# Substitutions in a minibinder against a bacterial Gfo/Idh/MocA family protein

The binder covers a largely hydrophobic surface of a bacterial Gfo/Idh/MocA family protein, formed by β-strands and the helices and loops beside them. It is an 88-residue minibinder that meets this surface with its first two helices.

Target sequence: MEKIKVGIIGTGFIGPTHIEAIRRLGFVEVYALAGSSQDLAEEKAAKLGIQNAYGDYREMLKNKEIQVVHNCTPNHLHFEINRDIILAGKLPLMKD

Starting binder: QDERREFFDRFEASLHANITELIEELAKETKDPDDIERIIKSYFRAAYRVVKEFNIDIPDFSRRMLRRFRSSGGPDSEFLAAVLEELQ

Here is the predicted structure of the unmutated complex.
Amino acid sequence: MEKIKVGIIGTGFIGPTHIEAIRRLGFVEVYALAGSSQDLAEEKAAKLGIQNAYGDYREMLKNKEIQVVHNCTPNHLHFEINRDIILAGKLPLMKD
Amino acid sequence: QDERREFFDRFEASLHANITELIEELAKETKDPDDIERIIKSYFRAAYRVVKEFNIDIPDFSRRMLRRFRSSGGPDSEFLAAVLEELQ
């Protein structure tokens, strides 16, 4: 069984503890990270060991390898971004 | 195995919470029930794709989600159940 590839939107809320908790599950891969800037997303992804970085979450949503998107943005952006995730054929998950 | 089961419980609860929130927000933007139903169907289709990748039995997943919708007692619970049953 291939691991489920997860994309994360929102660089400000994500740290090593969050990534470790996700990876501990064993059947989920933190595959991509999207932020508001390509440079900052690349820097954060490198520190967290995440393979792919996007400066625009809409570009991340074009990646067909990603099935699940963890929406870690401020509440006022949740509806708009979750709707975009769904219309891209992916499943949004909120912070637990 | 308890951690895996607990993860899937949280995953399924998250699906329910997400779709409930999306319905609430959609109702503020449109009064067209066809638009709301279309987005909800897209959501469930995406959920089925993920469930399949988890190697979870689709009928079992569907029964668990129907139970969640109906036990919640919310105003959308029967609508969500009906839409999910149509996608079987």

All structures and outcomes here are computed, with a model's assessment of the interface standing in for any measurement. Each round alters the binder and is compared with the template, the best design up to that point.

Round 1. Methionine in place of Phe7, leucine in place of Phe11 and arginine in place of Ala46 are tested together. Phe7 rests on target Leu25 and Phe27, Phe11 on target Leu91 and Leu93, and Ala46 on target Lys90 and Leu91. Predicted affinity decreases. The variant cannot be placed reliably, and either the lost aromatic rings or a long cation beside target Lys90 could be responsible.

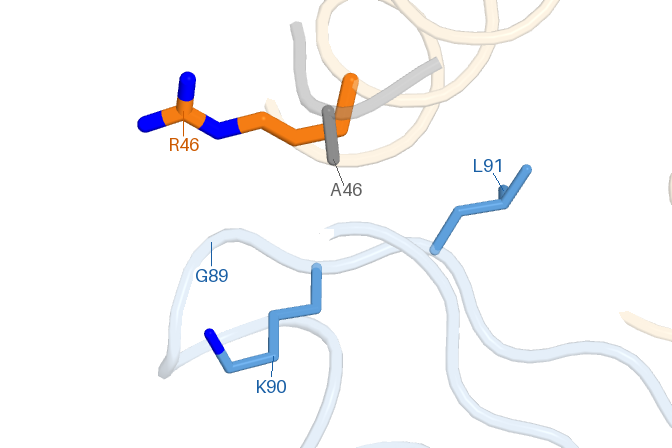
Arginine in place of Ala46 near target Gly89, Lys90 and Leu91, with the old side chain gray, the new one orange and target residues blue. The close-ups each come from a single predicted structure, whose polar contacts are dashed; some don't hold up in repeat predictions, and the text doesn't count them.

Round 2. The variant has isoleucine in place of both Arg4 and Tyr43, and serine in place of Val50. Arg4 touches target Phe27, Tyr43 target Ile86, Leu91 and Pro92, and Val50 target Val68 and Leu91. It underperforms in silico. Its position on the target is uncertain; serine may suit the hydrophobic patch poorly, but its effect is not isolated.

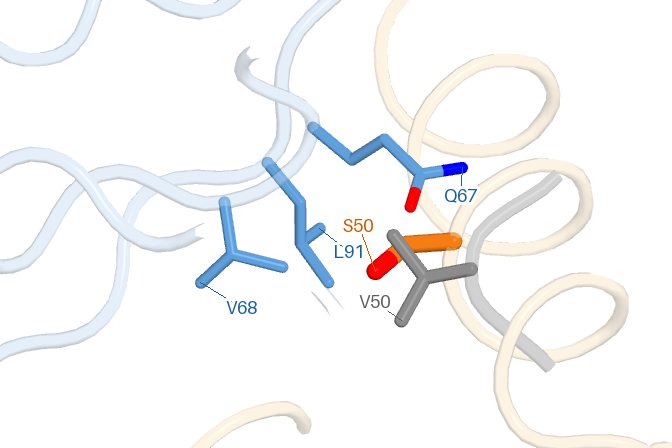
Serine in place of Val50 near target Gln67, Val68 and Leu91, with the variant laid onto the earlier pose.

Round 3. Leucine in place of Glu21 alters a side chain lying against target Met94. The substitution is predicted to be neutral. Leucine finds no consistent partner, suggesting that the original contact contributes little.

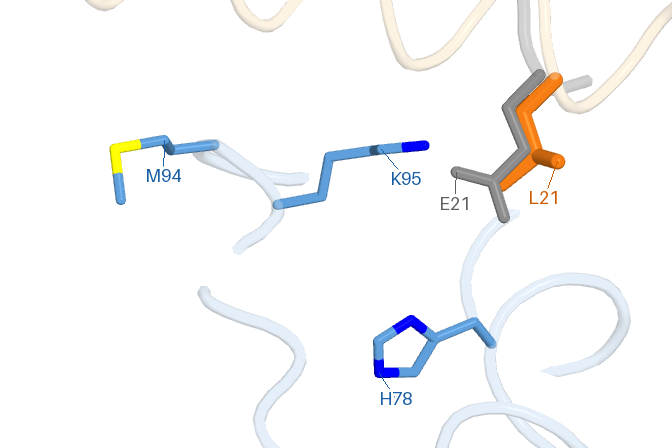
Leucine in place of Glu21 near target His78, Met94 and Lys95.

Round 4. Aspartate in place of Glu29 shortens an acid that touches target Phe79. Predicted affinity is essentially unchanged. Aspartate trades that contact for a salt bridge to target Arg83, while binder Asn18 reaches target Met94. The gains may simply offset the loss.

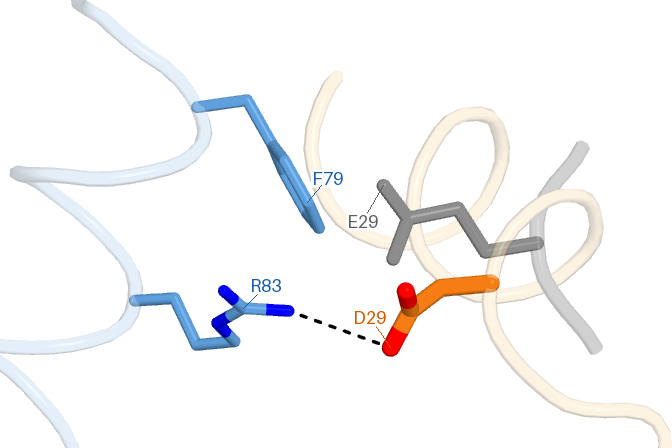
Aspartate in place of Glu29 near target Phe79 and Arg83.

Round 5. Valine in place of Leu26, which contacts target Phe79, accompanies leucine in place of Arg38, which grazes target Leu87. The pair is predicted to be deleterious. No dependable pose emerges. Valine has less reach and favors helices less than leucine does, though losing the arginine may also matter.

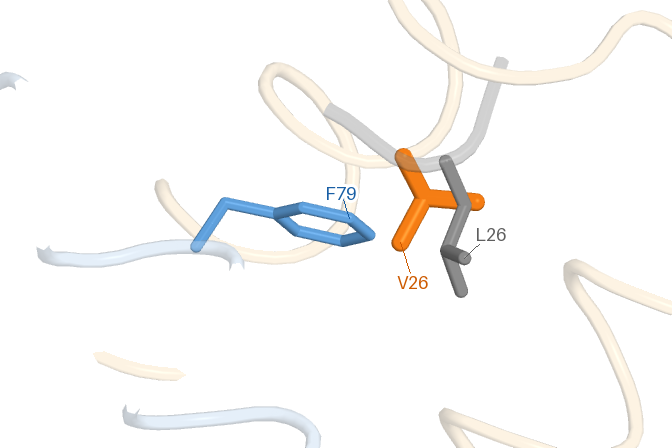
Valine in place of Leu26 near target Phe79.

Round 6. Alanine in place of Tyr43 removes the ring covering target Ile86, Leu91 and Pro92. The variant performs much like the template in silico. Alanine retains only target Ile86, and binder Leu15, Val50 and Glu53 also lose contacts. However, binder Ala47 reaches target Leu91, and binder Ser14 and Asn18 engage target Met94, which may compensate.

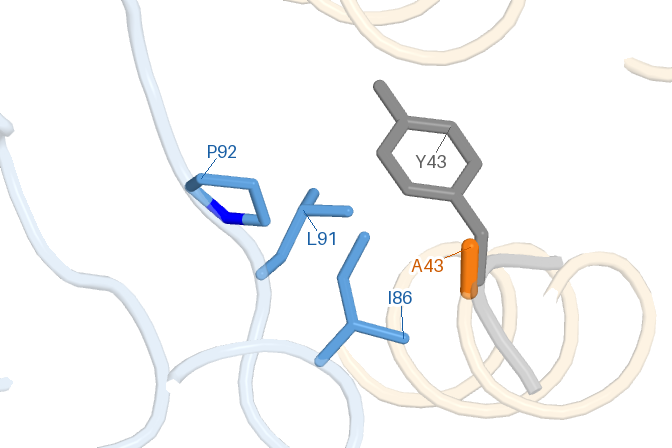
Alanine in place of Tyr43 near target Ile86, Leu91 and Pro92.

Round 7. This round combines valine in place of both Phe7 and Ser14 with tryptophan in place of Ala46. Phe7 contacts target Leu25 and Phe27, Ser14 brushes target Leu93 and Met94, and Ala46 meets target Lys90 and Leu91. Predicted affinity decreases. The complex is too uncertain to interpret, but crowding by tryptophan and helix destabilization by the valines are both plausible.

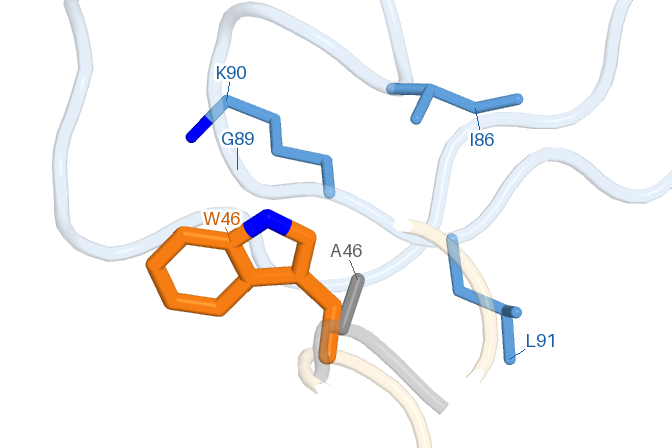
Tryptophan in place of Ala46 near target Ile86, Gly89, Lys90 and Leu91.

Round 8. Methionine in place of Phe54 exchanges a ring resting on target Ile4 and Phe27 for a flexible chain. The variant outperforms the template in silico and replaces it. Methionine keeps only the contact with target Phe27, and binder Asn18 gains target Met94, as it also does in the neutral rounds 4 and 6. The contacts therefore do not explain the improvement.

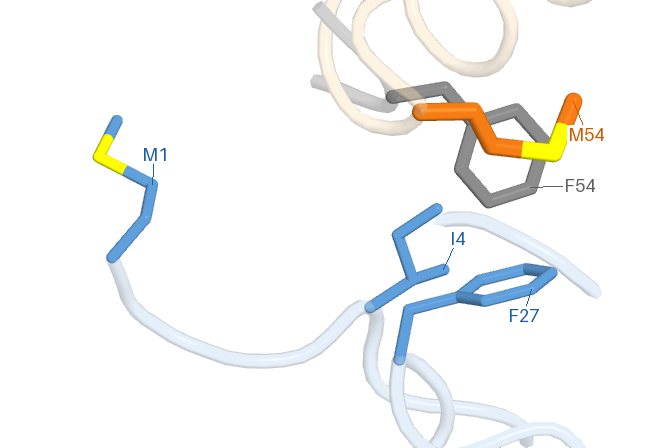
Methionine in place of Phe54 near target Met1, Ile4 and Phe27.

Round 9. The substitutions are arginine in place of Tyr43, isoleucine in place of Ala47 and valine in place of Glu53. Tyr43 covers target Ile86, Leu91 and Pro92, Ala47 skims target Leu91, and Glu53 touches target Ile4. Predicted affinity decreases sharply. No reliable arrangement is found. Since alanine is tolerated at position 43, a buried charge or added bulk seems a likelier cause than the missing ring.

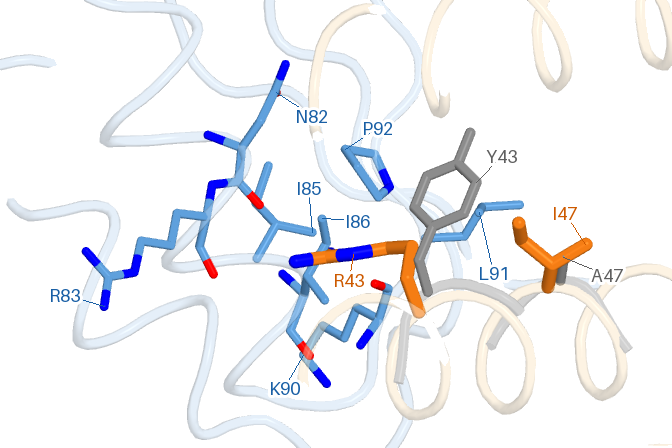
Arginine in place of Tyr43 and isoleucine in place of Ala47, laid onto the earlier pose near target Ile86, Leu91 and Pro92.

Round 10. Tyrosine in place of Arg4 joins leucine in place of Phe11 and glycine in place of Ala46. The original residues contact target Phe27, target Leu91, and target Lys90 and Leu91, respectively. The combination is predicted to be strongly deleterious. The pose is again uncertain. Glycine may loosen the helix, and leucine at position 11 recurs from round 1, but neither is tested alone.

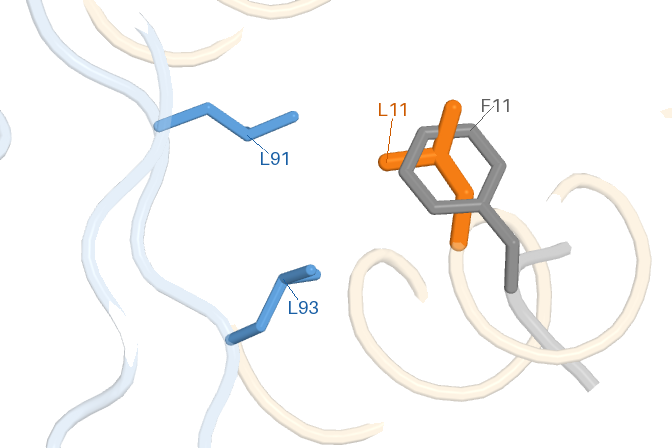
Leucine in place of Phe11 near target Leu91 and Leu93.

Round 11. Phenylalanine in place of Ser14, which has no regular partner, is paired with histidine in place of Met54, which touches target Phe27. Predicted affinity increases, and both enter the template. Phe14 lies on target Phe27 and Leu93, while His54 contacts target Met1 and hydrogen-bonds to the backbone of target Glu2. The binder shifts, bringing its Arg4 and Phe7 against target Met1 as its Leu22 and Glu25 leave target Phe79. Either hydrophobic burial or the new hydrogen bond could account for the gain.

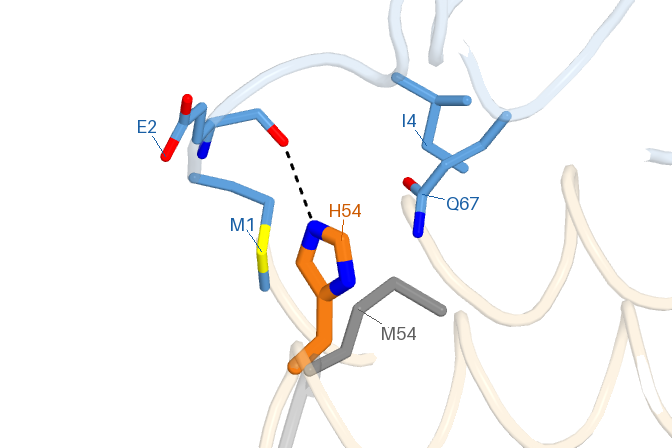
Histidine in place of Met54 near target Met1, Glu2, Ile4 and Gln67, with the old binder laid onto the new pose.

Round 12. The variant carries alanine in place of Glu12, phenylalanine in place of Tyr43 and arginine in place of Glu53. Glu12 has no steady partner, Tyr43 rests on target Leu91 and Pro92, and Glu53 hydrogen-bonds to target Gln67. The set is predicted to be beneficial and becomes the template. Ala12 stays free of the target, and Phe43 preserves the ring's contacts. Arg53 touches target Gln67 and forms a salt bridge with target Glu65, despite the like charge of nearby target Lys5. This bridge may help, as may new hydrogen bonds from binder Glu3 and Arg10 to the target backbone.

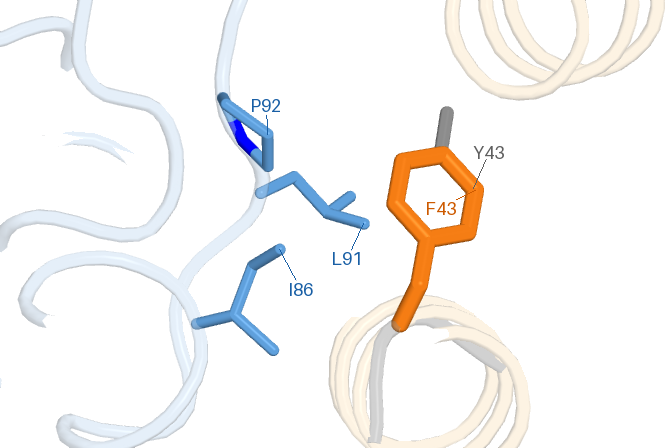
Phenylalanine in place of Tyr43 near target Ile86, Leu91 and Pro92.

Round 13. Histidine in place of Phe14 is combined with glutamine in place of Glu29. Phe14 now spans target Leu25, Phe27, Val68, Leu91 and Leu93, and Glu29 touches target Phe79. The variant underperforms markedly in silico. Gln29 keeps its contact, but His14 only grazes target Leu93, and binder Glu3 and Phe7 lose target Met1. A polar ring in this hydrophobic hollow is the likelier cause, although it is not isolated.

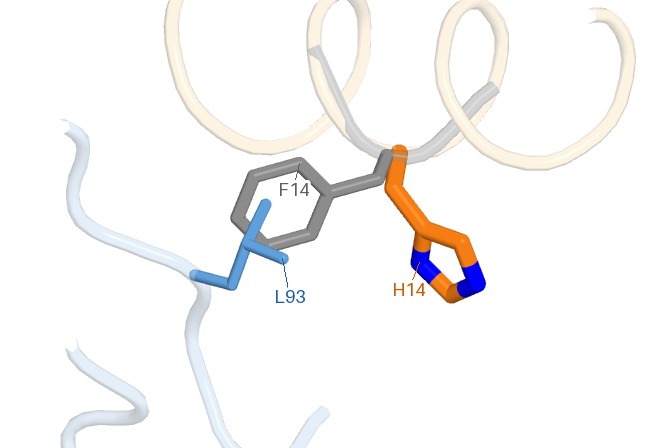
Histidine in place of Phe14 near target Leu93, with the old binder laid onto the new pose.

Round 14. Phenylalanine in place of Glu25 alters a residue that touches target Met94 and hydrogen-bonds to target Asn82. Predicted affinity decreases. The ring meets target His78, Phe79 and Met94, but this packing apparently cannot make up for the lost hydrogen bond.

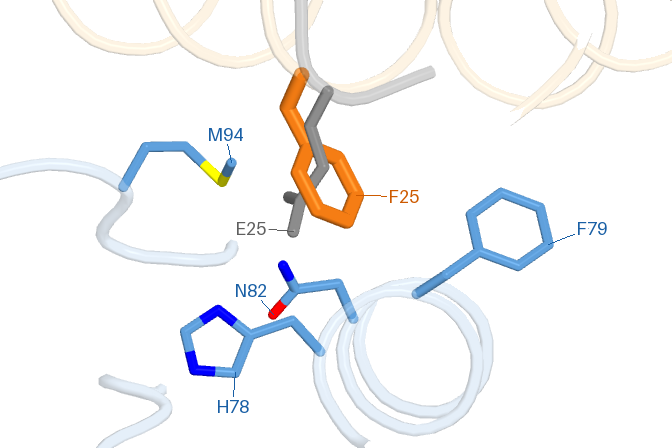
Phenylalanine in place of Glu25 near target His78, Phe79, Asn82 and Met94.

Round 15. Methionine in place of Leu15 changes a side chain resting on target Leu91. The substitution is predicted to be deleterious. The contact persists and so offers no explanation, though leucine's compact, branched shape may fit better.

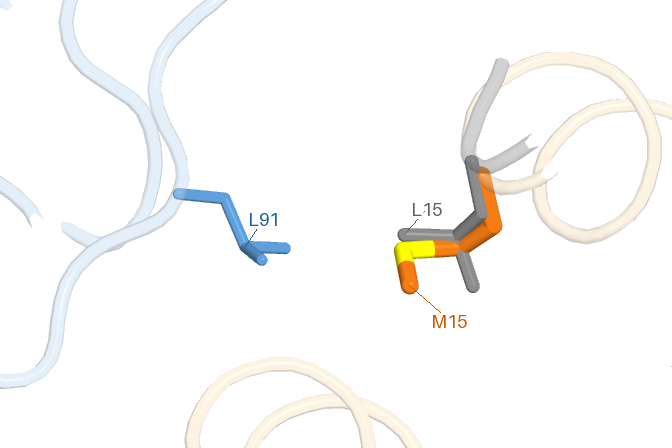
Methionine in place of Leu15 near target Leu91.

Round 16. This round introduces glutamine in place of Asn18, leucine in place of Glu21 and alanine in place of Glu24. Asn18 touches target Leu93 and Met94 and hydrogen-bonds to the latter's backbone; Glu21 contacts target Met94, and Glu24 has no consistent partner. The variant outperforms the template in silico and is carried forward. Gln18 retains target Leu93 and the hydrogen bond, Leu21 lies on target Met94, and Ala24 remains unengaged. With no contacts gained, greater helix stability is one possible reason.

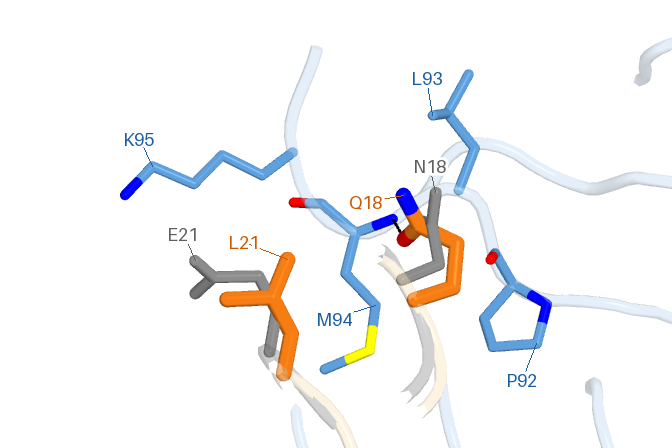
Glutamine in place of Asn18 and leucine in place of Glu21 near target Pro92, Leu93, Met94 and Lys95.

Round 17. Phenylalanine in place of Leu15, methionine in place of Leu21 and alanine in place of Leu26 are tested together. The leucines contact target Leu91, Met94 and Phe79, respectively. Predicted affinity decreases substantially. Met21 extends to target Lys95 and Asp96, and Ala26 keeps its partner, but Phe15 scarcely reaches target Leu91 and binder Phe14 loses it. Together with round 15, this suggests a shape-sensitive fit at position 15, though the other substitutions may contribute.

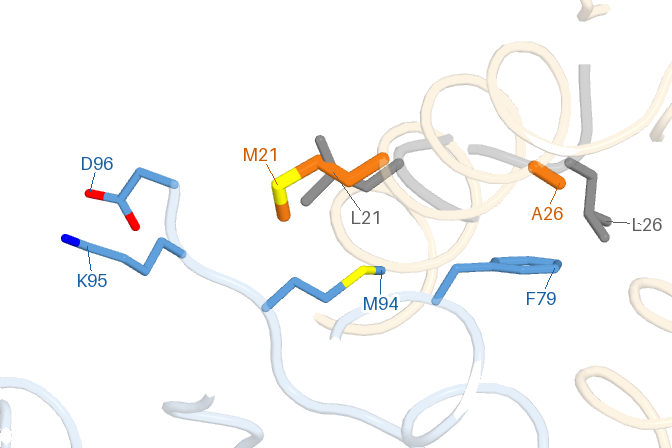
Methionine in place of Leu21 and alanine in place of Leu26 near target Phe79, Met94, Lys95 and Asp96.

The best design overall comes from round 16. It has a confidently modelled interface and far outperforms the starting binder in silico.

Final binder: QDERREFFDRFAAFLHAQITLLIAELAKETKDPDDIERIIKSFFRAAYRVVKRHNIDIPDFSRRMLRRFRSSGGPDSEFLAAVLEELQ

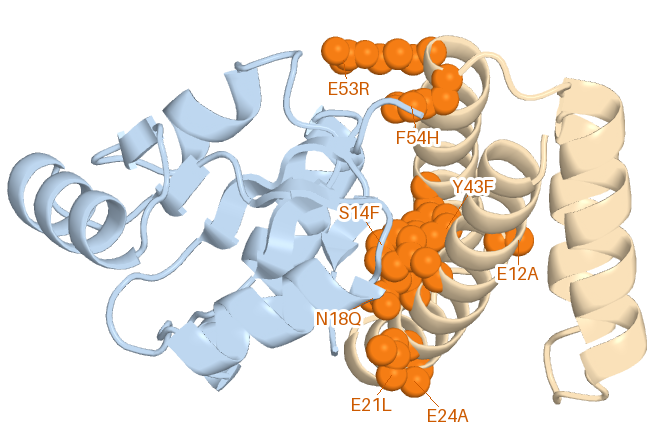
The final complex, with the target pale blue, the binder pale orange and side chains that differ from the start as orange spheres.

The predictions favor a hydrophobic center, with binder Phe7, Phe11, Phe14 and Leu15 covering target Ile4, Phe27, Val68, Leu91 and Leu93. Binder Ala46, Ala47 and Val50 keep the second helix close, and position 43 accepts phenylalanine, tyrosine or alanine. Binder Leu22, Leu26 and Ile39 cover the target helix bearing Phe79 and Ile86.

Around this center, the models favor polar partners: binder Gln18, Arg49 and His54 for the target backbone at Met94, Gly89 and Glu2, binder Glu25 for target Asn82, and binder Arg53 for target Glu2 and Glu65.

Single substitutions argue against methionine at binder position 15 and phenylalanine at 25, and favor methionine over phenylalanine at 54. Evidence from combined substitutions is less certain, but it disfavors a polar ring at 14, non-aromatic side chains at 7 and 11, arginine at 43, and either bulk or glycine at 46.